Mutating a nanobody against a Paenibacillus DUF1128 family protein

The target is a DUF1128 family protein from Paenibacillus: MDLTKPSQENVEYMIEGIKTKLKMASAAAMQASAFSVNNYEDILDVYEVTMGSDRLSISQVEALVSELGRLRQK

The starting binder is a nanobody, numbered sequentially along its chain: QVQLVESGGGMVQPGGSLRLSCAASGFIFLLADNSWVRRAPGKGPEWVSTIERISSTTNYADSVKGRFTISRDNAKNTLYLQMNSLKPEDTALYYCAAHRRRRGTAHWGQGTQVTVSS

Computed backbone of the complex, before any changes:
Amino acid sequence: MDLTKPSQENVEYMIEGIKTKLKMASAAAMQASAFSVNNYEDILDVYEVTMGSDRLSISQVEALVSELGRLRQK
Amino acid sequence: QVQLVESGGGMVQPGGSLRLSCAASGFIFLLADNSWVRRAPGKGPEWVSTIERISSTTNYADSVKGRFTISRDNAKNTLYLQMNSLKPEDTALYYCAAHRRRRGTAHWGQGTQVTVSS
């Protein structure tokens, strides 16, 4: 998977990784298809921070989830 | 619309302390490396300190090491600079900066004035 190349496939791959790492329930409405390549660099930032962190505090998880909410398509 | 707003500046005597704050809106500091940069009268910008995203590893310019402490509260989306043992040479306009690694450009505040004099 080459994340240097924007694609909808890569967007959805990253979102699923974030959901798994943060243990988000699918009913939390973070469907990977709700995210767009238009926000690719921002999604990649969230992905790198989430996947690069060994331990995330509750407040850090809340901040990351909130930022994902901002990046979701309407 | 990203905004960074500094506060906490003022006048203080040599040897005094001040705590600067920088509040962010429009993004979260967790995604950025955050820095303080100062500009003394008639001089160019001088890097003061950086706190890295995630690890919170801190770095300081030699001129402030041991006297200044950078910190960040990700829950409040706020960056701090604790300045102790202030000297007249610390007089400057202090700017908060946020560097998003993937975005390229840094975001800057308007600055808060620190004046150290008798």
């Amino acid at each position: 998977m080459d994340l240097t190349k924007p694609s909808q496939e890569n967007v959805e791959y990253m979102i699923e990784g974030i959901k798994t790492k943060l243990k988000m329930a699918s009913a939390a409405a973070m469907q990977a298809s709700a995210f767009s390549v238009n926000n690719y660099e921002d999604i990649l930032d969230v992905y790198e921070v989430t996947m690069g962190s060994d331990r995330l505090s509750i407040s850090q998880v809340e901040a990351l989830v909130s930022e994902l909410g901002r990046l979701r398509q309407k | 619309q990203v905004q960074l707003v500094e506060s906490g500046g003022g006048m203080v005597q040599p040897g005094g302390s001040l705590r600067l704050s920088c509040a962010a809106s429009g993004f979260i500091f967790l995604l950025a490396d955050n820095s303080w940069v100062r500009r003394a009268p008639g001089k160019g910008p001088e890097w003061v300190s950086t706190i890295e995203r995630i690890s919170s590893t801190t770095n300081y310019a030699d001129s402030v090491k041991g006297r200044f402490t950078i910190s960040r509260d990700n829950a409040k989306n706020t960056l701090y600079l604790q300045m102790n043992s202030l000297k007249p040479e610390d007089t400057a306009l202090y700017y908060c900066a946020a560097h998003r690694r993937r975005r390229g450009t840094a975001h800057w505040g308007q600055g808060t004035q620190v004046t150290v004099s008798s």

All structures and changes in binding described here are computed predictions, and none has been checked by measurement.

1. R102Y+R103S changes two neighbors in the binder's CDR3 loop. R102 lies against target L44 and D45 and forms a salt bridge with E48, while R103 pairs with target D42. The variant is expected to be a much stronger binder, and both mutations are carried forward. Y102 spreads over target E41, L44, D45 and E48, with a hydrogen bond to E48 and a backbone hydrogen bond to D45. S103 touches target E41, hydrogen-bonds to D42 and makes another backbone bond to D45. Close fit and hydrogen bonding may suit this stretch of acidic helix better than two long, charged side chains, though neither mutation can be credited alone.

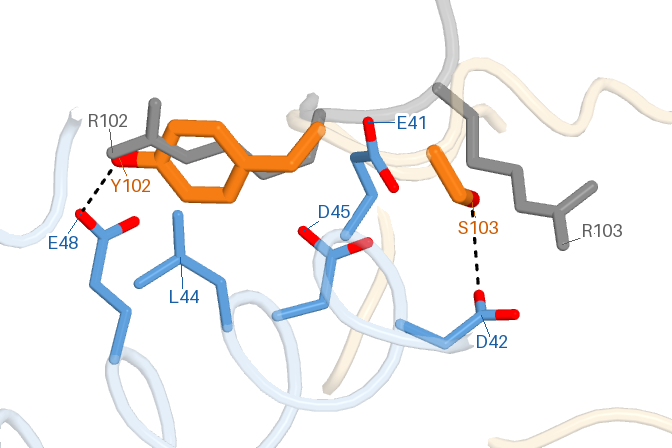
R102Y+R103S beside target E41, D42, L44, D45 and E48, with old side chains in gray, new ones in orange and target residues in blue. In every panel, a dashed line is a polar contact in that particular model; the text goes by what most predictions agree on, which may be fewer bonds.

2. R100N replaces a CDR3 arginine that forms salt bridges with target D42 and E67, rests on D45 and sits near the target's like-charged R70. Predicted affinity is far lower than for the best design so far, so R100 stays. The variant cannot be placed reliably on the target. Asparagine, short and neutral, presumably cannot link the two carboxylates, a loss that would outweigh any relief from repulsion.

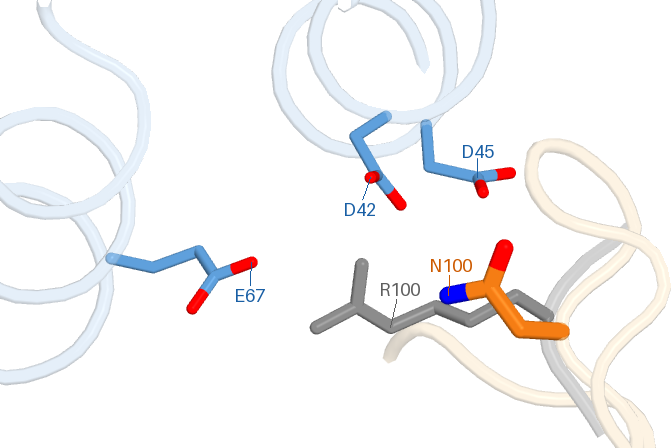
R100N laid onto the earlier design's pose, with target D42, D45 and E67.

3. R53A+R100S alters the same arginine along with R53 in CDR2, which pairs with target D45 and E48 and leans on V49. The combination is predicted to diminish binding sharply and is dropped. No dependable model of the complex emerges. Removing both arginines probably leaves the target's acidic side chains short of partners, but this variant cannot show what R53 contributes by itself.

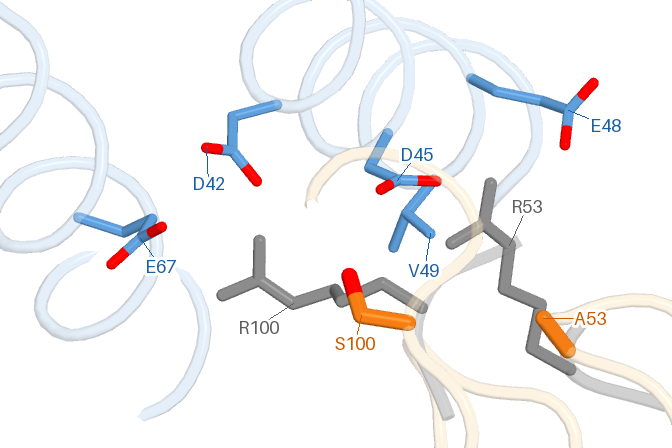
R53A+R100S superimposed on the earlier design's pose, with target D42, D45, E48, V49 and E67.

4. S103E exchanges the serine that touches target E41 and hydrogen-bonds with D42 and D45. The mutation is computed to be unfavorable, and serine is retained. E103 finds no lasting contact, and binder L31, R53 and I54 each lose some packing. A likely cause is repulsion between the new carboxylate and the target's acidic cluster, perhaps compounded by the longer side chain.

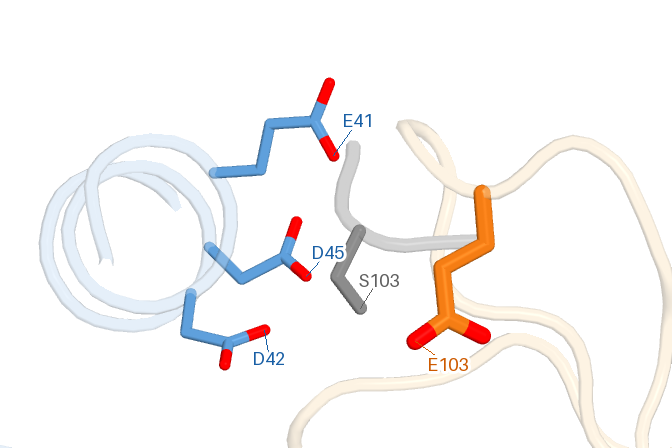
S103E with target E41, D42 and D45.

5. I54V shortens a CDR2 residue that sits against target E48, V49 and G52. This is expected to enhance affinity, and the variant becomes the best design so far. V54 still meets target V49 and G52 but no longer reaches E48. No new contact explains the gain; possibly the smaller hydrophobic group fits more comfortably beside the charged glutamate.

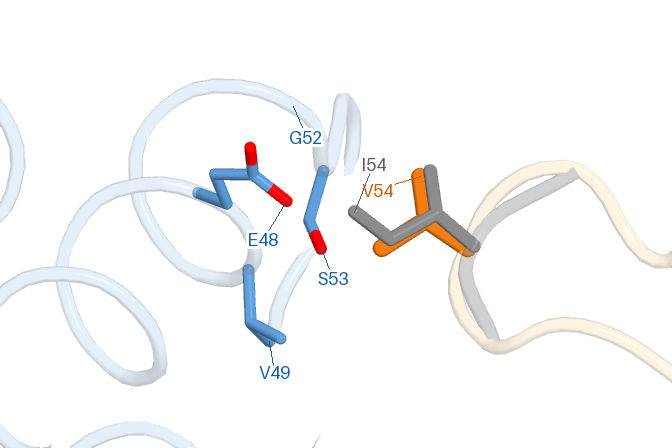
I54V with target E48, V49, G52 and S53.

6. R100Q+Y102Q puts glutamine in place of both the arginine linking target D42 and E67 and the tyrosine covering target E41, L44, D45 and E48. The result is expected to be a much weaker binder and is set aside. Q102 keeps the tyrosine's partners, but Q100 offers only a hydrogen bond to target D45, and binder R101 loses its bonds to D45 and E48. The missing salt bridges are a plausible cause, although the two mutations cannot be separated.

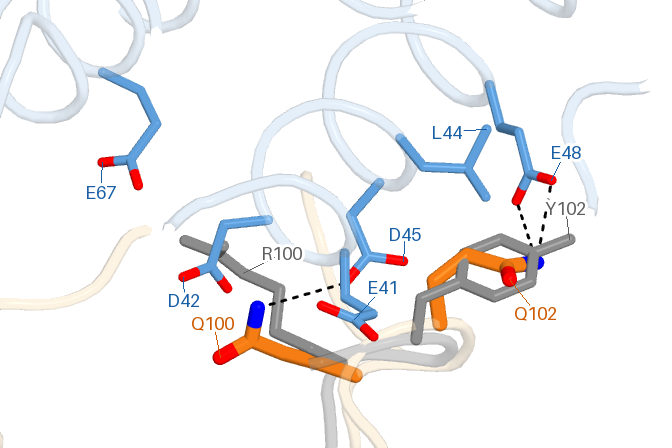
R100Q+Y102Q with target E41, D42, L44, D45, E48 and E67.

7. S55G+Y102R changes a CDR2 serine with no stable target contact and returns the tyrosine lying along the acidic helix to arginine. Predicted affinity is much lower, and neither mutation is kept. R102 touches target E41, L44 and D45 and forms a salt bridge with E48, while binder I28 and L31 lose contact with target A63 and L64, respectively. Complementary charge seems a poor substitute for the ring, though glycine could also loosen CDR2.

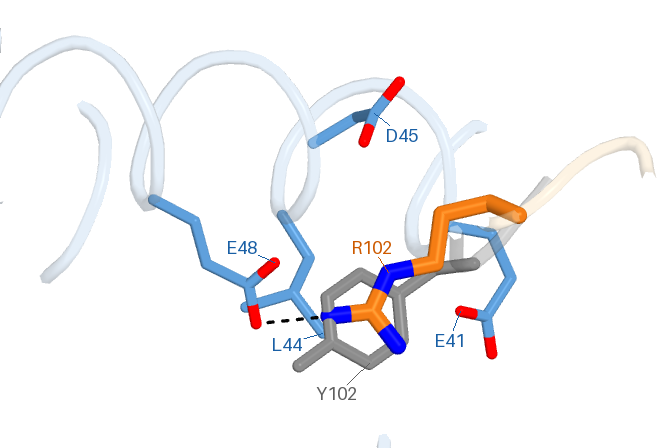
Y102R with target E41, L44, D45 and E48.

8. L30F+R101K involves a CDR1 leucine nestled against target V49, Q60 and L64, and a CDR3 arginine with a backbone hydrogen bond to target D45 and a salt bridge to E48. The pair is predicted to boost binding, and both mutations join the best design so far. F30 keeps the leucine's contacts and adds target A63, while K101 reproduces the arginine's bonds. Binder L31 lets go of target E67. Fuller coverage of a largely hydrophobic patch may explain the gain, but the lysine could contribute too.

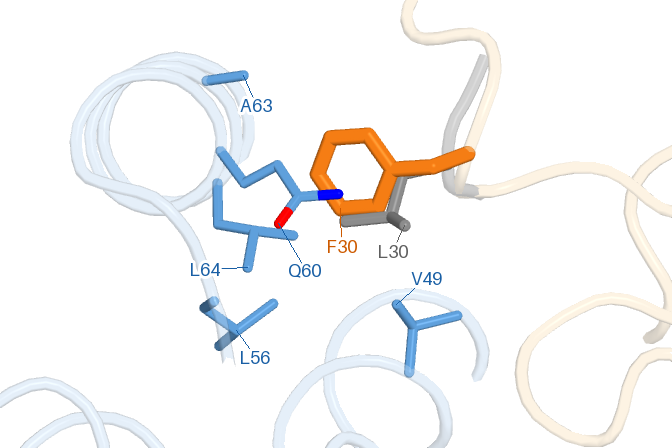
L30F with target V49, L56, Q60, A63 and L64.

9. F30N+S103N replaces the ring on target V49, Q60, A63 and L64 and the serine tucked against target E41, D42 and D45. The change is computed to be strongly unfavorable and is discarded. N30 only grazes its patch. N103 hydrogen-bonds with target D42 and D45, but binder K101 loses its backbone bond to D45. A small polar amide is probably ill suited to covering hydrophobic side chains, and the larger residue at binder position 103 may add to the cost.

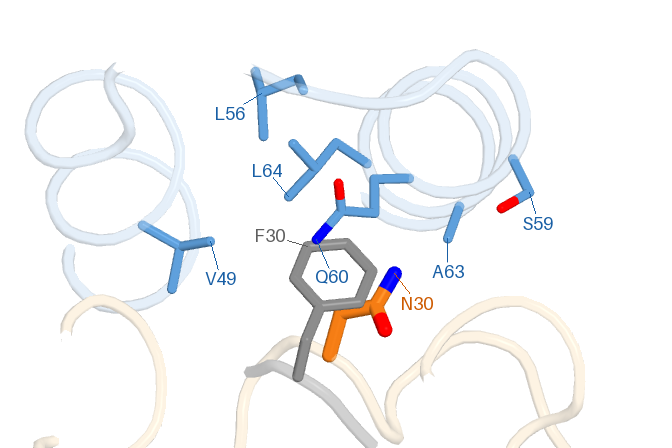
F30N with target V49, L56, S59, Q60, A63 and L64.

10. K101R+S103Q swaps the lysine bonded to target D45 and E48, together with the serine beside target E41, D42 and D45. This is expected to reduce affinity, so K101 and S103 remain. R101 now just brushes its partners, Q103 makes only a hydrogen bond to target D42, and binder Y102 loses its backbone bond to D45. Arginine made both bonds at position 101 when serine occupied 103, which suggests that the longer glutamine displaces the loop.

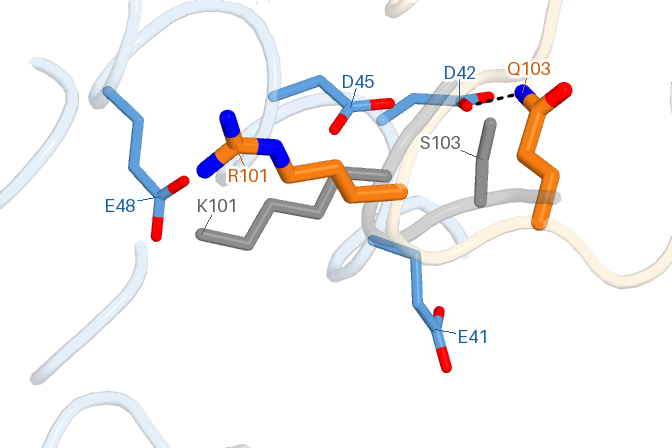
K101R+S103Q with target E41, D42, D45 and E48.

11. R53Q+R100E changes the arginine paired with target D45 and E48 and the one paired with target D42 and E67. The variant is expected to be a far weaker binder and is not kept. Its position on the target is too uncertain to assign contacts. Neutralizing one positive charge and reversing the other would plausibly replace attraction to this acidic surface with repulsion.

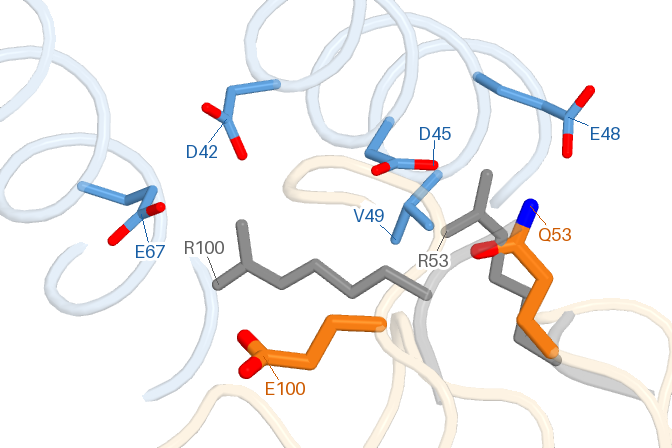
R53Q+R100E laid onto the earlier design's pose, with target D42, D45, E48, V49 and E67.

12. L31H+V54Y introduces rings at a CDR1 leucine touching target V46, V49 and L64 and at the valine touching target V49 and G52. Together they are predicted to diminish binding greatly, and the best design so far stands. Modelling yields no trustworthy bound arrangement, so contacts cannot explain the result. Histidine may be too polar for its hydrophobic site, tyrosine may be too bulky, or both.

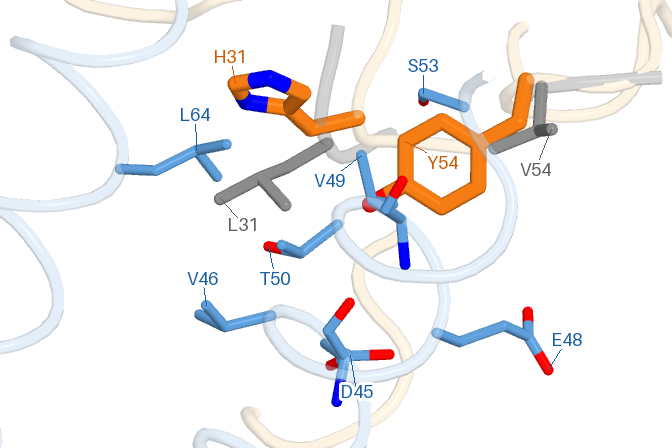
L31H+V54Y overlaid on the earlier design's pose, with target D45, V46, E48, V49, T50, S53 and L64.

13. R53H alters only the CDR2 arginine that forms salt bridges with target D45 and E48 and rests on V49. Predicted affinity is far lower, and arginine stays. H53 retains just the contact with target V49, and binder K101 loses its backbone bond to D45. This single mutation shows that R53 matters to the prediction in its own right, probably because the shorter, mostly neutral histidine cannot engage the two carboxylates.

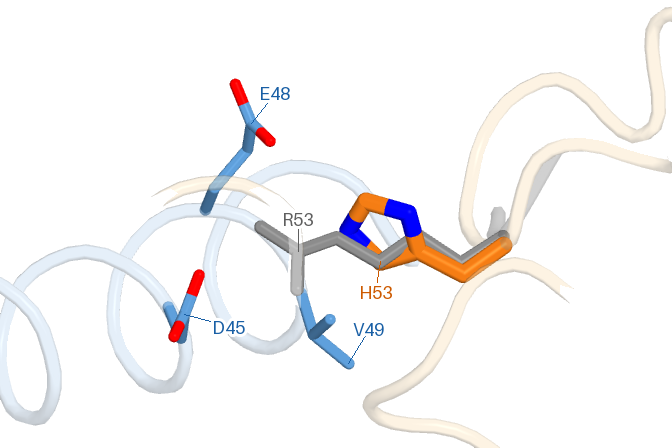
R53H with target D45, E48 and V49.

14. I28H+Y102R replaces a CDR1 isoleucine lying on target A63 and E67, along with the tyrosine spanning target E41, L44, D45 and E48. The pair is computed to be highly unfavorable and is dropped. H28 reaches only target A63. R102 keeps the tyrosine's partners and forms a salt bridge with target E48, but binder K101 loses its bonds to D45 and E48. The arginine may compete with the neighboring lysine, and reduced CDR1 packing could also matter.

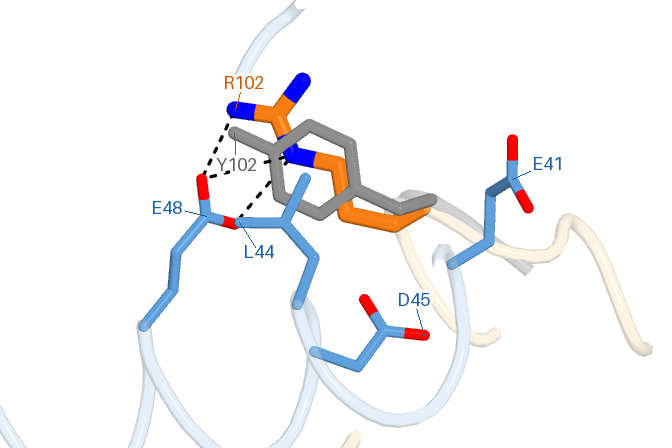
Y102R shown against target E41, L44, D45 and E48.

15. L31F enlarges the leucine seated among target V46, V49 and L64. The mutation is expected to reduce affinity, so leucine is retained. F31 keeps all those contacts and adds target D45, so lost contacts do not account for the result. The ring may crowd the site or the nearby aspartate: touching more of the target need not mean fitting it better.

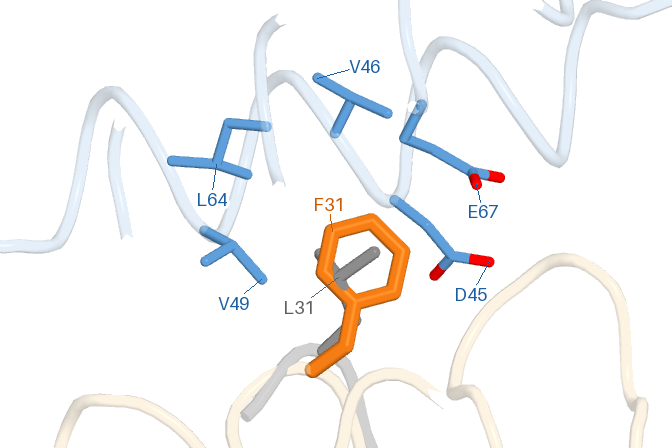
L31F with target D45, V46, V49, L64 and E67.

16. Y102G+T105S changes the tyrosine on target E41, L44, D45 and E48, plus a CDR3 threonine with no persistent target contact. This variant is expected to be a much weaker binder and is set aside. G102 preserves only the backbone bond to target D45, S105 remains unengaged, and binder S103 loses its packing against E41 and D42. Removal of the ring is the likelier cause, since glycine covers little surface and makes loops more flexible.

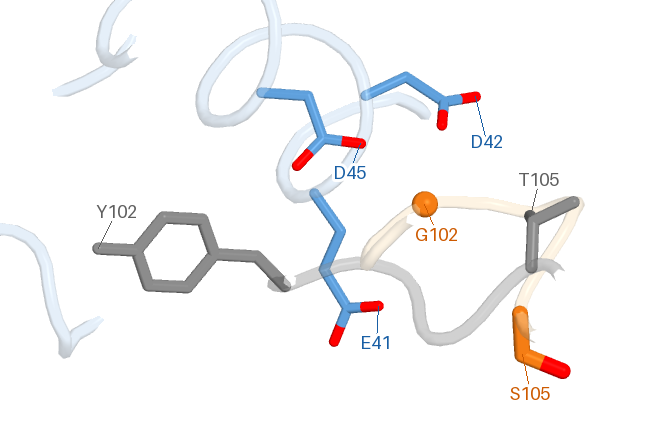
Y102G+T105S with the old binder laid onto the new pose, near target E41, D42 and D45.

17. R53V+Y102H substitutes two binder residues that both engage target D45 and E48, the arginine through salt bridges and the tyrosine through packing and hydrogen bonds. The combination is predicted to diminish binding severely and is not carried forward. H102 mirrors the tyrosine's contacts, but V53 merely skims target V49, and binder K101 loses its bonds to D45 and E48. Lost charge pairing would agree with R53H, though a cost from Y102H cannot be excluded.

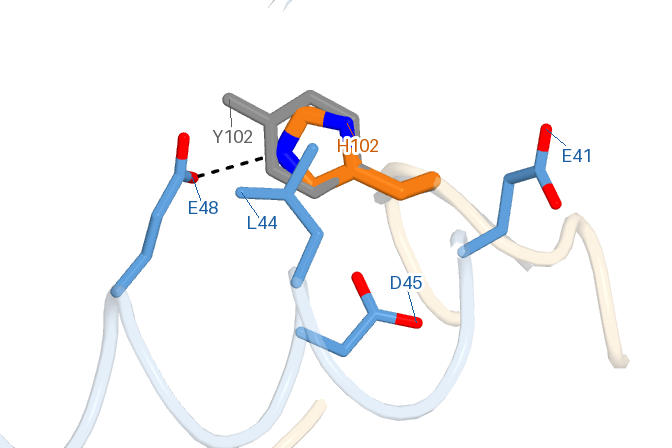
Y102H with target E41, L44, D45 and E48.

18. L31F+Y102S changes the leucine on target V46, V49 and L64 and the tyrosine along the target's acidic helix. Predicted affinity is much lower, and neither mutation is adopted. The complex cannot be modelled with confidence. Because L31F alone carries a milder predicted penalty, losing the tyrosine's broad packing probably adds to it.

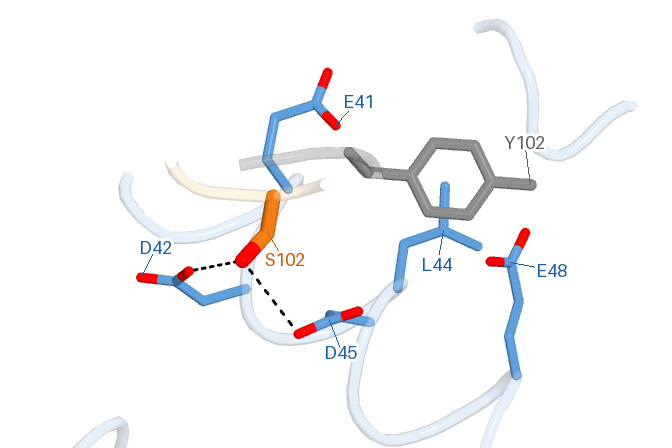
Y102S with target E41, D42, L44, D45 and E48.

The best design overall is variant 8, which carries L30F+I54V+R101K+Y102's parent mutation R102Y+R103S. Its interface is confidently modelled, and it is expected to be a far stronger binder than the starting nanobody.

Its sequence is: QVQLVESGGGMVQPGGSLRLSCAASGFIFFLADNSWVRRAPGKGPEWVSTIERVSSTTNYADSVKGRFTISRDNAKNTLYLQMNSLKPEDTALYYCAAHRKYSGTAHWGQGTQVTVSS

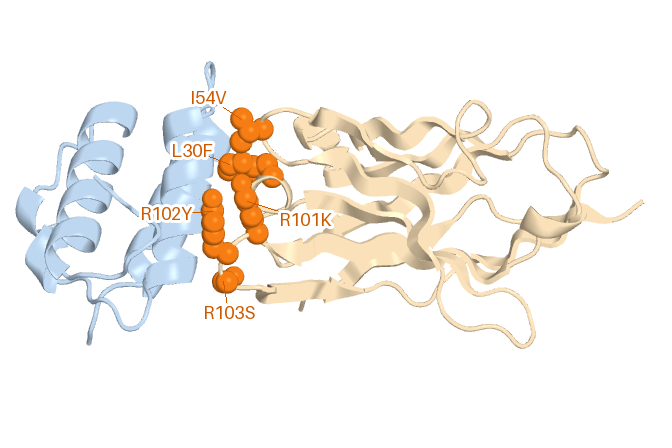
The whole final complex, with the target in pale blue, the binder in pale orange and side chains that differ from the start as orange spheres.

Against this target's acidic residues, the predictions favor long, positively charged side chains at particular binder positions: R53 for target D45 and E48, R100 for target D42 and E67, and K101 for target E48. Next to them, they favor tyrosine at 102 to lie along the helix and a small serine at 103, with binder residues 101 to 103 all making backbone hydrogen bonds with target D45.

For the hydrophobic patch formed by target V46, V49, A63 and L64, the predictions favor nonpolar binder side chains of matched size: isoleucine at 28, phenylalanine at 30, leucine at 31 and a compact valine at 54. They argue against giving up arginine at 53 or 100, placing glutamate at 103 or enlarging 31 to phenylalanine. Less directly, since these changes come only in pairs, they disfavor polar residues on the hydrophobic patch, replacing Y102, and putting arginine at 102 or 103 simply because the target is acidic.